Engineer: A lone tyrosine sits among the leucines, isoleucines and polar residues of a mostly helical site on our target, bacterial DNA polymerase III subunit epsilon, or possibly one domain of it. The binder is a nanobody, and both chains are numbered sequentially, without an antibody scheme.

Target: MNSEILKEIITTPMPYGKYKGTMIADLPSYYLEWFSTQGFPKGKLGMLLATTFEIKTNGLQEIIDKLKEYVSQES

Starting nanobody: QVQLVESGGGSVQAGGSLRLSCAASGSISSISWFGWFRQAPGKEREGVAALFRQFLLPYYANSVKGRFTVSLDNAKNTVYLQMNSLKPEDTALYYCAAKDNFLSRWSSAESYEYWGQGTQVTVSA

Analyst: All structures and binding effects here are predictions, with no binder made or measured. The starting nanobody is our first baseline, and it has no reliable placement on the target.

Engineer: What does Y59G+R105T do to the binder?

Analyst: Tyr59 is in CDR2 and Arg105 in CDR3, neither with an assignable partner. The candidate scores below the baseline. Its placement is also uncertain, so contacts cannot explain the difference.

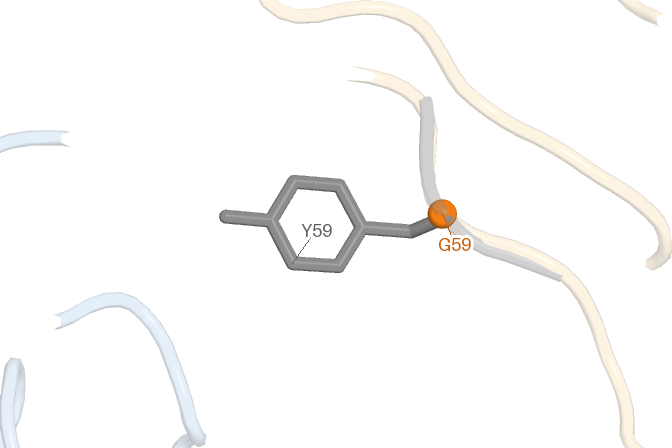
Y59G is shown with the old binder laid onto the new pose, old side chain gray and new orange; target residues, blue in close-ups, are too distant to appear. The close-ups each come from a single predicted structure, whose polar contacts are dashed; the discussion ignores those that don't recur across predictions.

Engineer: And F102W, on its own?

Analyst: Phe102, in CDR3, has no defined contacts. Predicted affinity rises, and this becomes the baseline. The nanobody now settles into place, with Trp102 against the target's Asn2, Leu6, Thr51 and Ile55. The larger indole probably spans this partly hydrophobic surface better than a phenyl ring does.

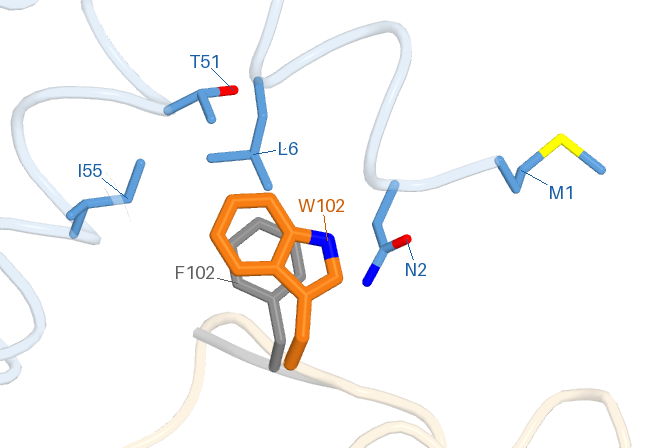
F102W is shown with target residues Met1, Asn2, Leu6, Thr51 and Ile55.

Engineer: How does W33E+Y59D fare?

Analyst: Trp33 in CDR1 rests on target Leu60, while Tyr59 grazes target Gly59, Leu60, Glu62 and Ile63. This is a far poorer predicted binder, with no dependable pose. Carboxylates probably suit these nonpolar neighbours and the acidic Glu62 badly, though the two swaps cannot be separated.

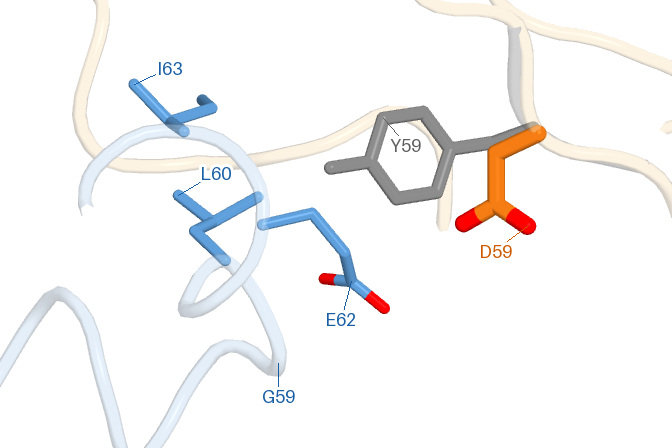
Y59D is laid onto the earlier pose beside target Gly59, Leu60, Glu62 and Ile63.

Engineer: What about F34M+W102F?

Analyst: Phe34 in CDR1 has no consistent partner, and Trp102 meets target Asn2, Leu6, Thr51 and Ile55. Predicted affinity falls, and the placement becomes uncertain again. Undoing the tryptophan gain could be enough to explain it, which leaves the effect of F34M unknown.

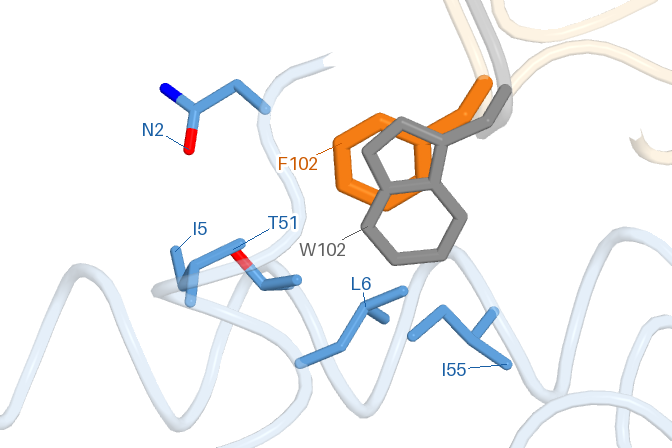
W102F is shown with target Asn2, Ile5, Leu6, Thr51 and Ile55.

Engineer: What happens with F55R+R105Q?

Analyst: Phe55 in CDR2 lies against target Ile63, Lys66 and Leu67. Arg105 hydrogen-bonds to the target backbone at Thr57 and leans on Asn58. The pair is predicted to be strongly deleterious, and no clear pose remains. Arginine at 55 would bring positive charge to a hydrophobic patch beside a lysine, and the shorter Gln105 may miss the backbone.

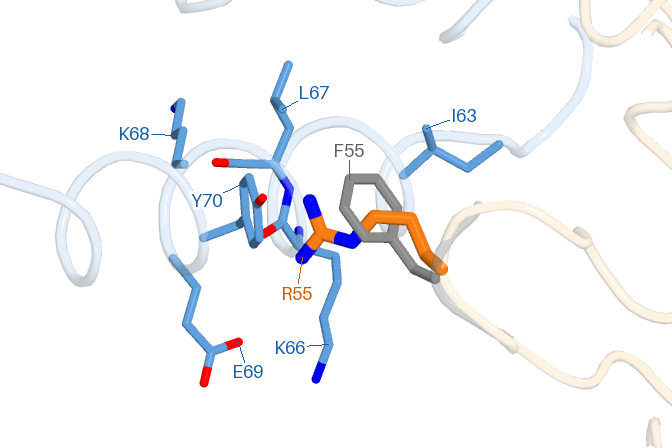
F55R is laid onto the earlier pose near target Ile63, Lys66, Leu67 and Tyr70.

Engineer: And F55D+R105L, at the same positions?

Analyst: They replace the same ring on the target's helix and the same hydrogen-bond donor. The candidate scores far below the baseline and cannot be placed reliably. Neither charge works at 55 in these pairs, suggesting a need for nonpolar surface. However, a leucine side chain at 105 cannot donate a hydrogen bond, so that swap may contribute.

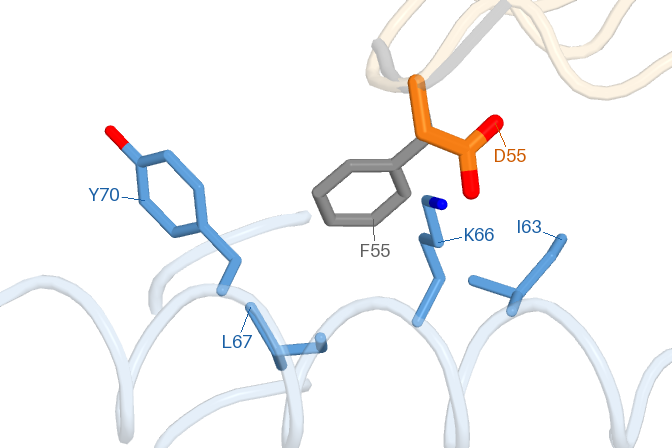
F55D is laid onto the earlier pose beside target Ile63, Lys66, Leu67 and Tyr70.

Engineer: Where does Q54E+W102F land?

Analyst: Gln54 in CDR2 brushes target Asn2, Ser3 and Leu6, and Trp102 covers the patch around Leu6 and Ile55. The result is a poorer predicted binder without a settled pose. It resembles the other return to Phe102, so the glutamate need not be responsible.

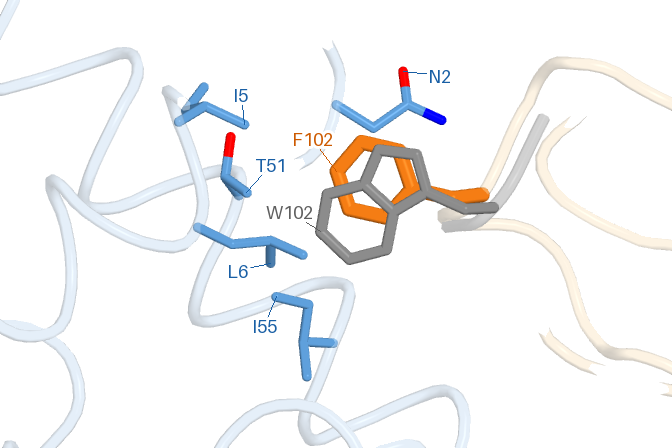
W102F appears among target Asn2, Ile5, Leu6, Thr51 and Ile55.

Engineer: What comes of F52T+S104T?

Analyst: Phe52 in CDR2 sits on target Ile63, while Ser104 in CDR3 just reaches target Asn58 and Leu60. Predicted affinity falls sharply, and the pose is unresolved. A small, polar threonine probably cannot cover Ile63 as the ring does, although the added methyl at 104 may matter too.

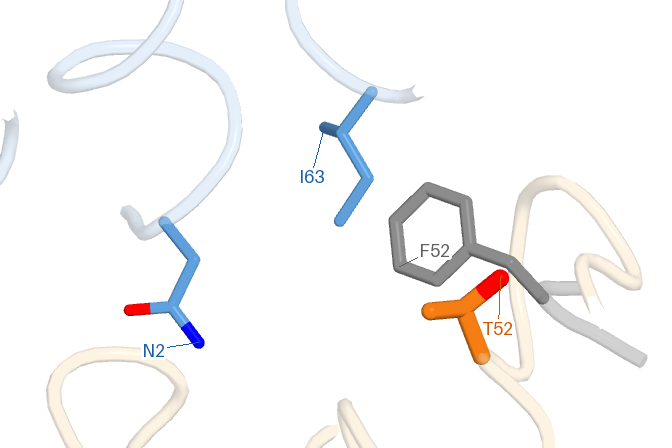
F52T is shown with target Asn2 and Ile63.

Engineer: How about F55W+L103D?

Analyst: Phe55 contacts target Ile63, Lys66 and Leu67. Leu103 in CDR3 nestles against target Thr51 and Ile55, and its backbone hydrogen-bonds to Asn58. This scores far below the baseline, with no trustworthy placement. Burying aspartate in leucine's place would mean stripping water from a charge, and tryptophan may be too bulky at 55. Either could account for the drop.

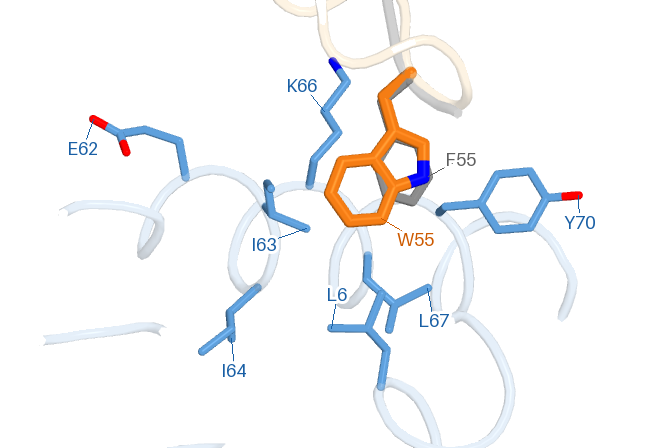
F55W is laid onto the earlier pose near target Leu6, Ile63, Lys66, Leu67 and Tyr70.

Engineer: What does Q54P+L57F give?

Analyst: Both are in CDR2, where Gln54 skims target Asn2, Ser3 and Leu6, and Leu57 rests on target Glu62 and Ile63. This is a far better predicted binder, and both swaps enter the baseline. The pose shifts, bringing Pro54 onto target Met1 and Phe57 onto target Lys66, Leu67 and Tyr70, the site's lone tyrosine.

Other binder residues adjust. Trp33 moves from target Leu60 to Ile63 and Phe52 gains Met1 and Leu6, while Phe55 gives up Lys66 and Trp102 gives up Asn2. Proline may stiffen the loop while the new ring reaches further along the helix, but neither swap can take the credit alone.

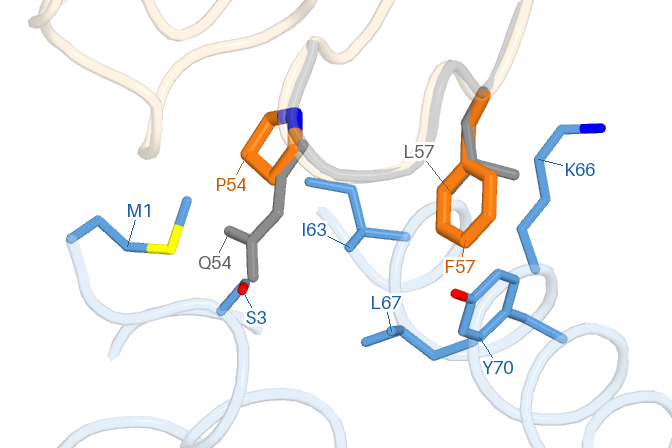
Q54P+L57F is shown with the old binder laid onto the new pose, near target Met1, Ser3, Ile63, Lys66, Leu67 and Tyr70.

Engineer: From there, what about R53T+R105K?

Analyst: Arg53 in CDR2 has no stable contact, and Arg105 now hydrogen-bonds to the backbone of target Gly59. The pair is predicted to be beneficial and joins the baseline. Lys105 keeps that bond and also lies against Gly59, while Thr53 has no regular partner. Lysine may fit more snugly, or threonine may help the loop's shape; the contacts do not settle which.

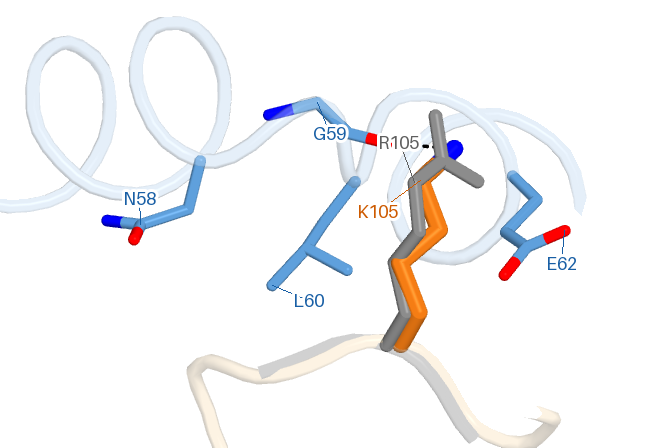
R105K is shown with target Asn58, Gly59, Leu60 and Glu62.

Engineer: And F57Y+W106R?

Analyst: Phe57 lies on target Lys66, Leu67 and Tyr70, and Trp106 in CDR3 only grazes target Glu62. Predicted affinity falls steeply, and the binder loses its defined placement. The added hydroxyl may be hard to accommodate against the helix, or Trp106 may support CDR3 in a way its light contact does not reveal.

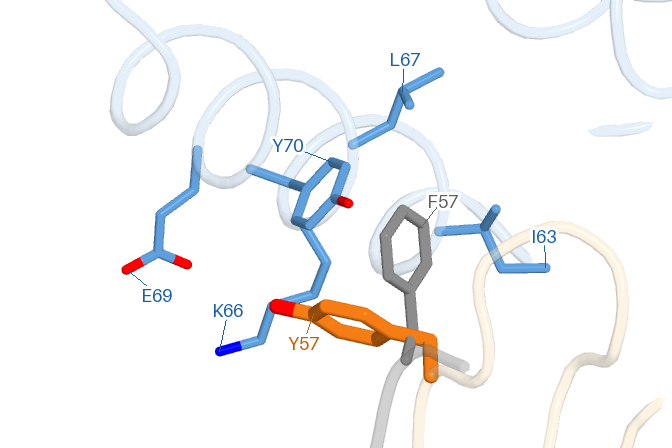
F57Y is shown with target Ile63, Lys66, Leu67, Glu69 and Tyr70.

Engineer: How does D100K+S108R compare?

Analyst: Asp100 and Ser108 are CDR3 residues without lasting target contacts. The change is predicted to be roughly neutral, so the baseline stays. Neither new side chain engages the target, which probably explains why so much added positive charge makes little difference.

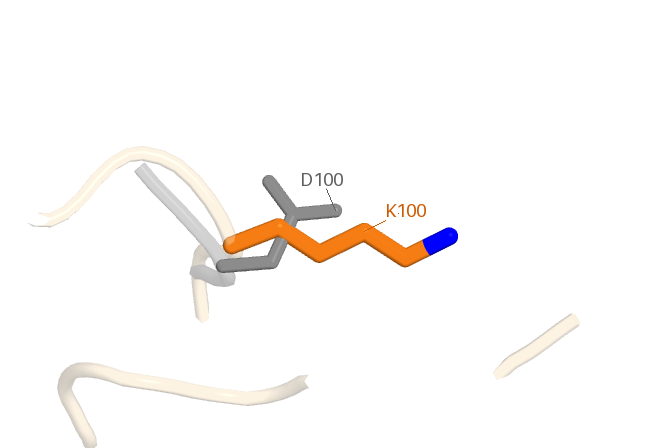
D100K is shown with no target residue near enough to draw.

Engineer: What follows from F57L+W102F?

Analyst: Phe57 covers target Lys66, Leu67 and Tyr70, while Trp102 in this pose meets target Met1, Leu6 and Ile55. The candidate is a much poorer predicted binder, with no clear pose. Both swaps restore smaller starting residues, plausibly loosening two parts of the interface at once.

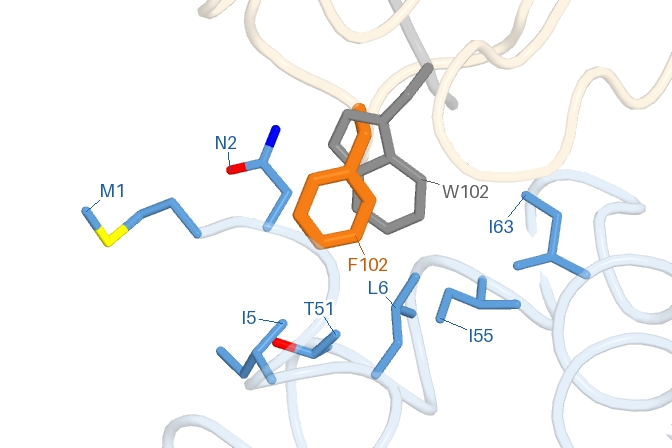
W102F is shown near target Met1, Leu6, Thr51, Ile55 and Ile63.

Engineer: What about L103N+W106K?

Analyst: Leu103 now sits against target Glu54, Ile55 and Leu60, and Trp106 brushes Glu62. This scores far below the baseline. The nanobody adopts a different pose, in which Asn103 just reaches target Gly39 and Lys106 has no consistent partner. Losing leucine's hydrophobic contact may release CDR3 from the site, though losing Trp106 could also contribute.

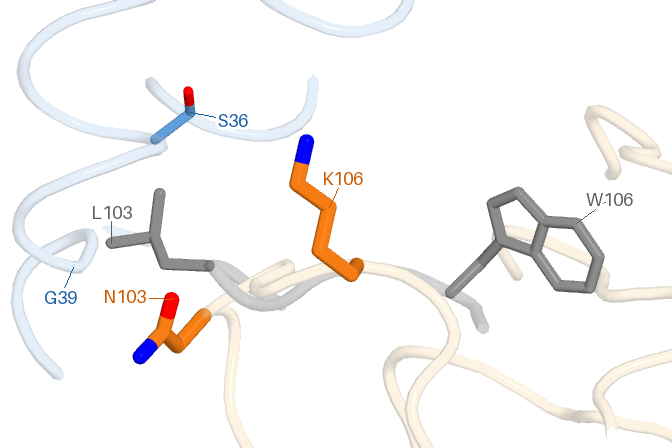
L103N+W106K is shown with the old binder laid onto the new pose, near target Ser36 and Gly39.

Engineer: And F52W+P54E?

Analyst: Phe52 touches target Met1, Leu6 and Ile63, and Pro54 also rests on Met1. Together the swaps are predicted to be strongly deleterious. Trp52 retains Leu6 and Ile63, and Glu54 meets target Ser3, but neither holds Met1. Uncovering that methionine is a plausible cause, as is losing proline's restraint on the loop.

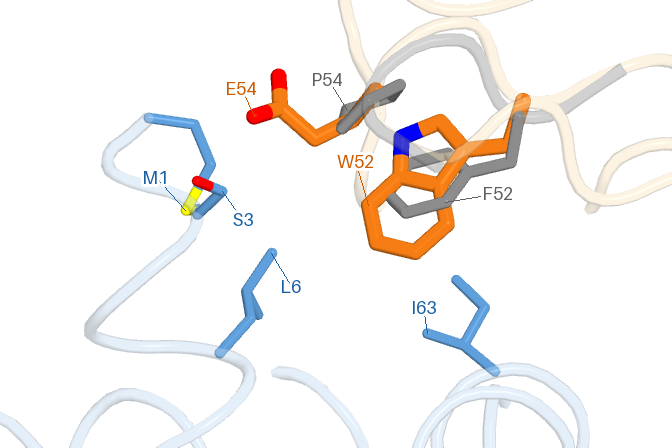
F52W+P54E is shown with target Met1, Ser3, Leu6 and Ile63.

Engineer: How does P54L+W102F do?

Analyst: Pro54 and Trp102 share target Met1, and the tryptophan also covers Leu6 and Ile55. Predicted affinity falls a long way, leaving no reliable pose. The smaller ring at 102 is a likely contributor. Leucine keeps 54 nonpolar but frees its backbone, which may add to the cost.

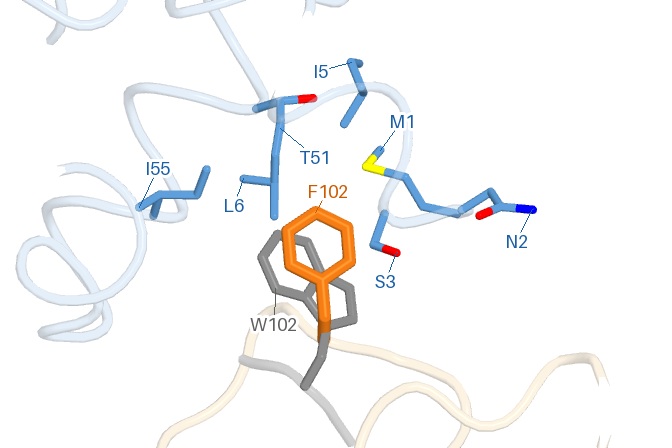
W102F appears near target Met1, Ser3, Leu6, Thr51 and Ile55.

Engineer: What happens with P58V+Y59L?

Analyst: In CDR2, Pro58 lightly touches target Lys66. Tyr59 lies against target Glu62 and Lys66 and hydrogen-bonds to the Glu62 backbone. The candidate scores below the baseline. Val58 skims Glu62 and Lys66, and Leu59 meets Glu62 and Ile63 without the hydrogen bond. Elsewhere, binder Trp33 gains target Leu60, Phe57 gains Ile63 and Trp102 gains Thr51, while Leu103 loses Leu60. The extra packing apparently does not repay the lost bond or proline's rigidity.

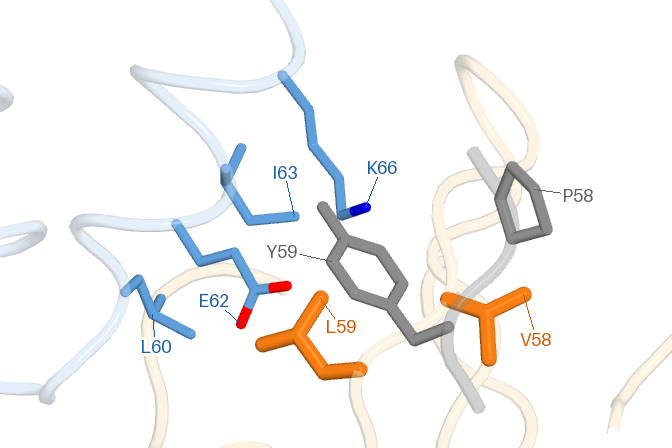
P58V+Y59L is shown with target Leu60, Glu62, Ile63 and Lys66.

Engineer: And W102H, on its own?

Analyst: It replaces the indole lying on target Met1, Leu6 and Ile55. This is a far poorer predicted binder, and its placement is uncertain. As a single swap, it pins the loss on position 102. Histidine is probably too small and too polar for those three hydrophobic partners.

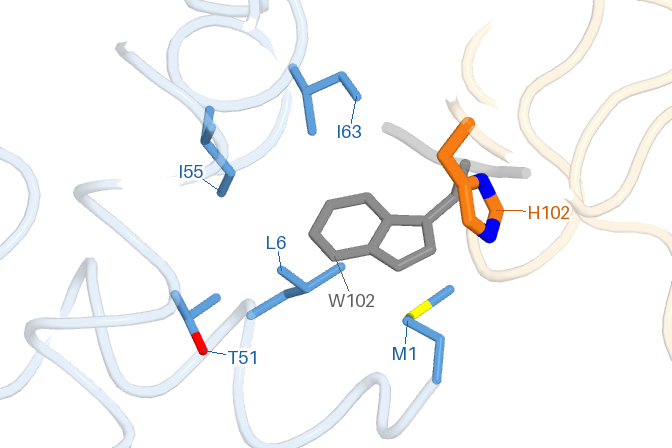
W102H is laid onto the earlier pose beside target Met1, Leu6, Thr51, Ile55 and Ile63.

Engineer: Which design comes out best overall?

Analyst: The one carrying R53T+Q54P+L57F+F102W+R105K. It is a far better predicted binder than the start, and its interface is modelled with confidence.

Final nanobody: QVQLVESGGGSVQAGGSLRLSCAASGSISSISWFGWFRQAPGKEREGVAALFTPFLFPYYANSVKGRFTVSLDNAKNTVYLQMNSLKPEDTALYYCAAKDNWLSKWSSAESYEYWGQGTQVTVSA

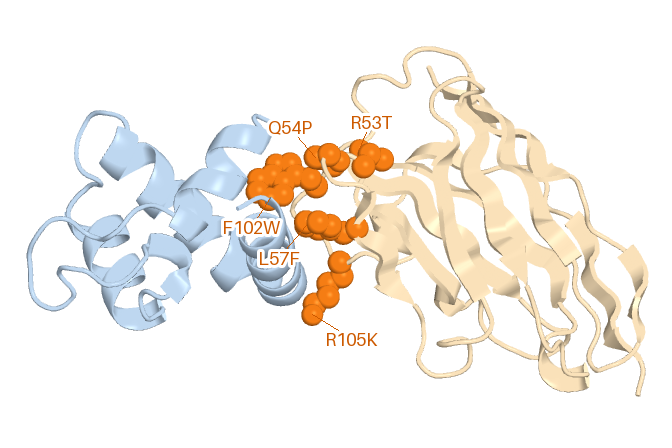
The whole final complex is shown with the target pale blue, the binder pale orange and the side chains that differ from the start as orange spheres.

Engineer: So what does this target want from a binder?

Analyst: The predictions favor broad aromatic and nonpolar cover over its helices. The clearest case is tryptophan at binder position 102, on target Met1, Leu6 and Ile55, since single swaps put it ahead of both phenylalanine and histidine.

The remaining preferences rest on paired swaps and are less certain. Trp33 and Phe52 cover target Ile63, with Phe52 also reaching Leu6 and joining Pro54 on Met1. Phe55 and Phe57 share target Leu67 and Tyr70, the former extending to Ser3, Leu6 and Lys7 and the latter to Lys66. Leu103 supplies an aliphatic side chain for target Glu54, Ile55 and Leu60. Alongside this packing, the predictions favor hydrogen bonds to the target backbone, from Tyr59 to Glu62 and from Lys105 to Gly59.

They argue against charged or small polar residues at binder positions 33, 52, 55 and 103, and against trading Trp106 for a positive charge. Extra bulk is no general remedy, as candidates with tryptophan at 52 or 55, or tyrosine at 57, all score far below their baselines. Adding positive charge at 100 and 108, which make no lasting target contact, brings no predicted gain.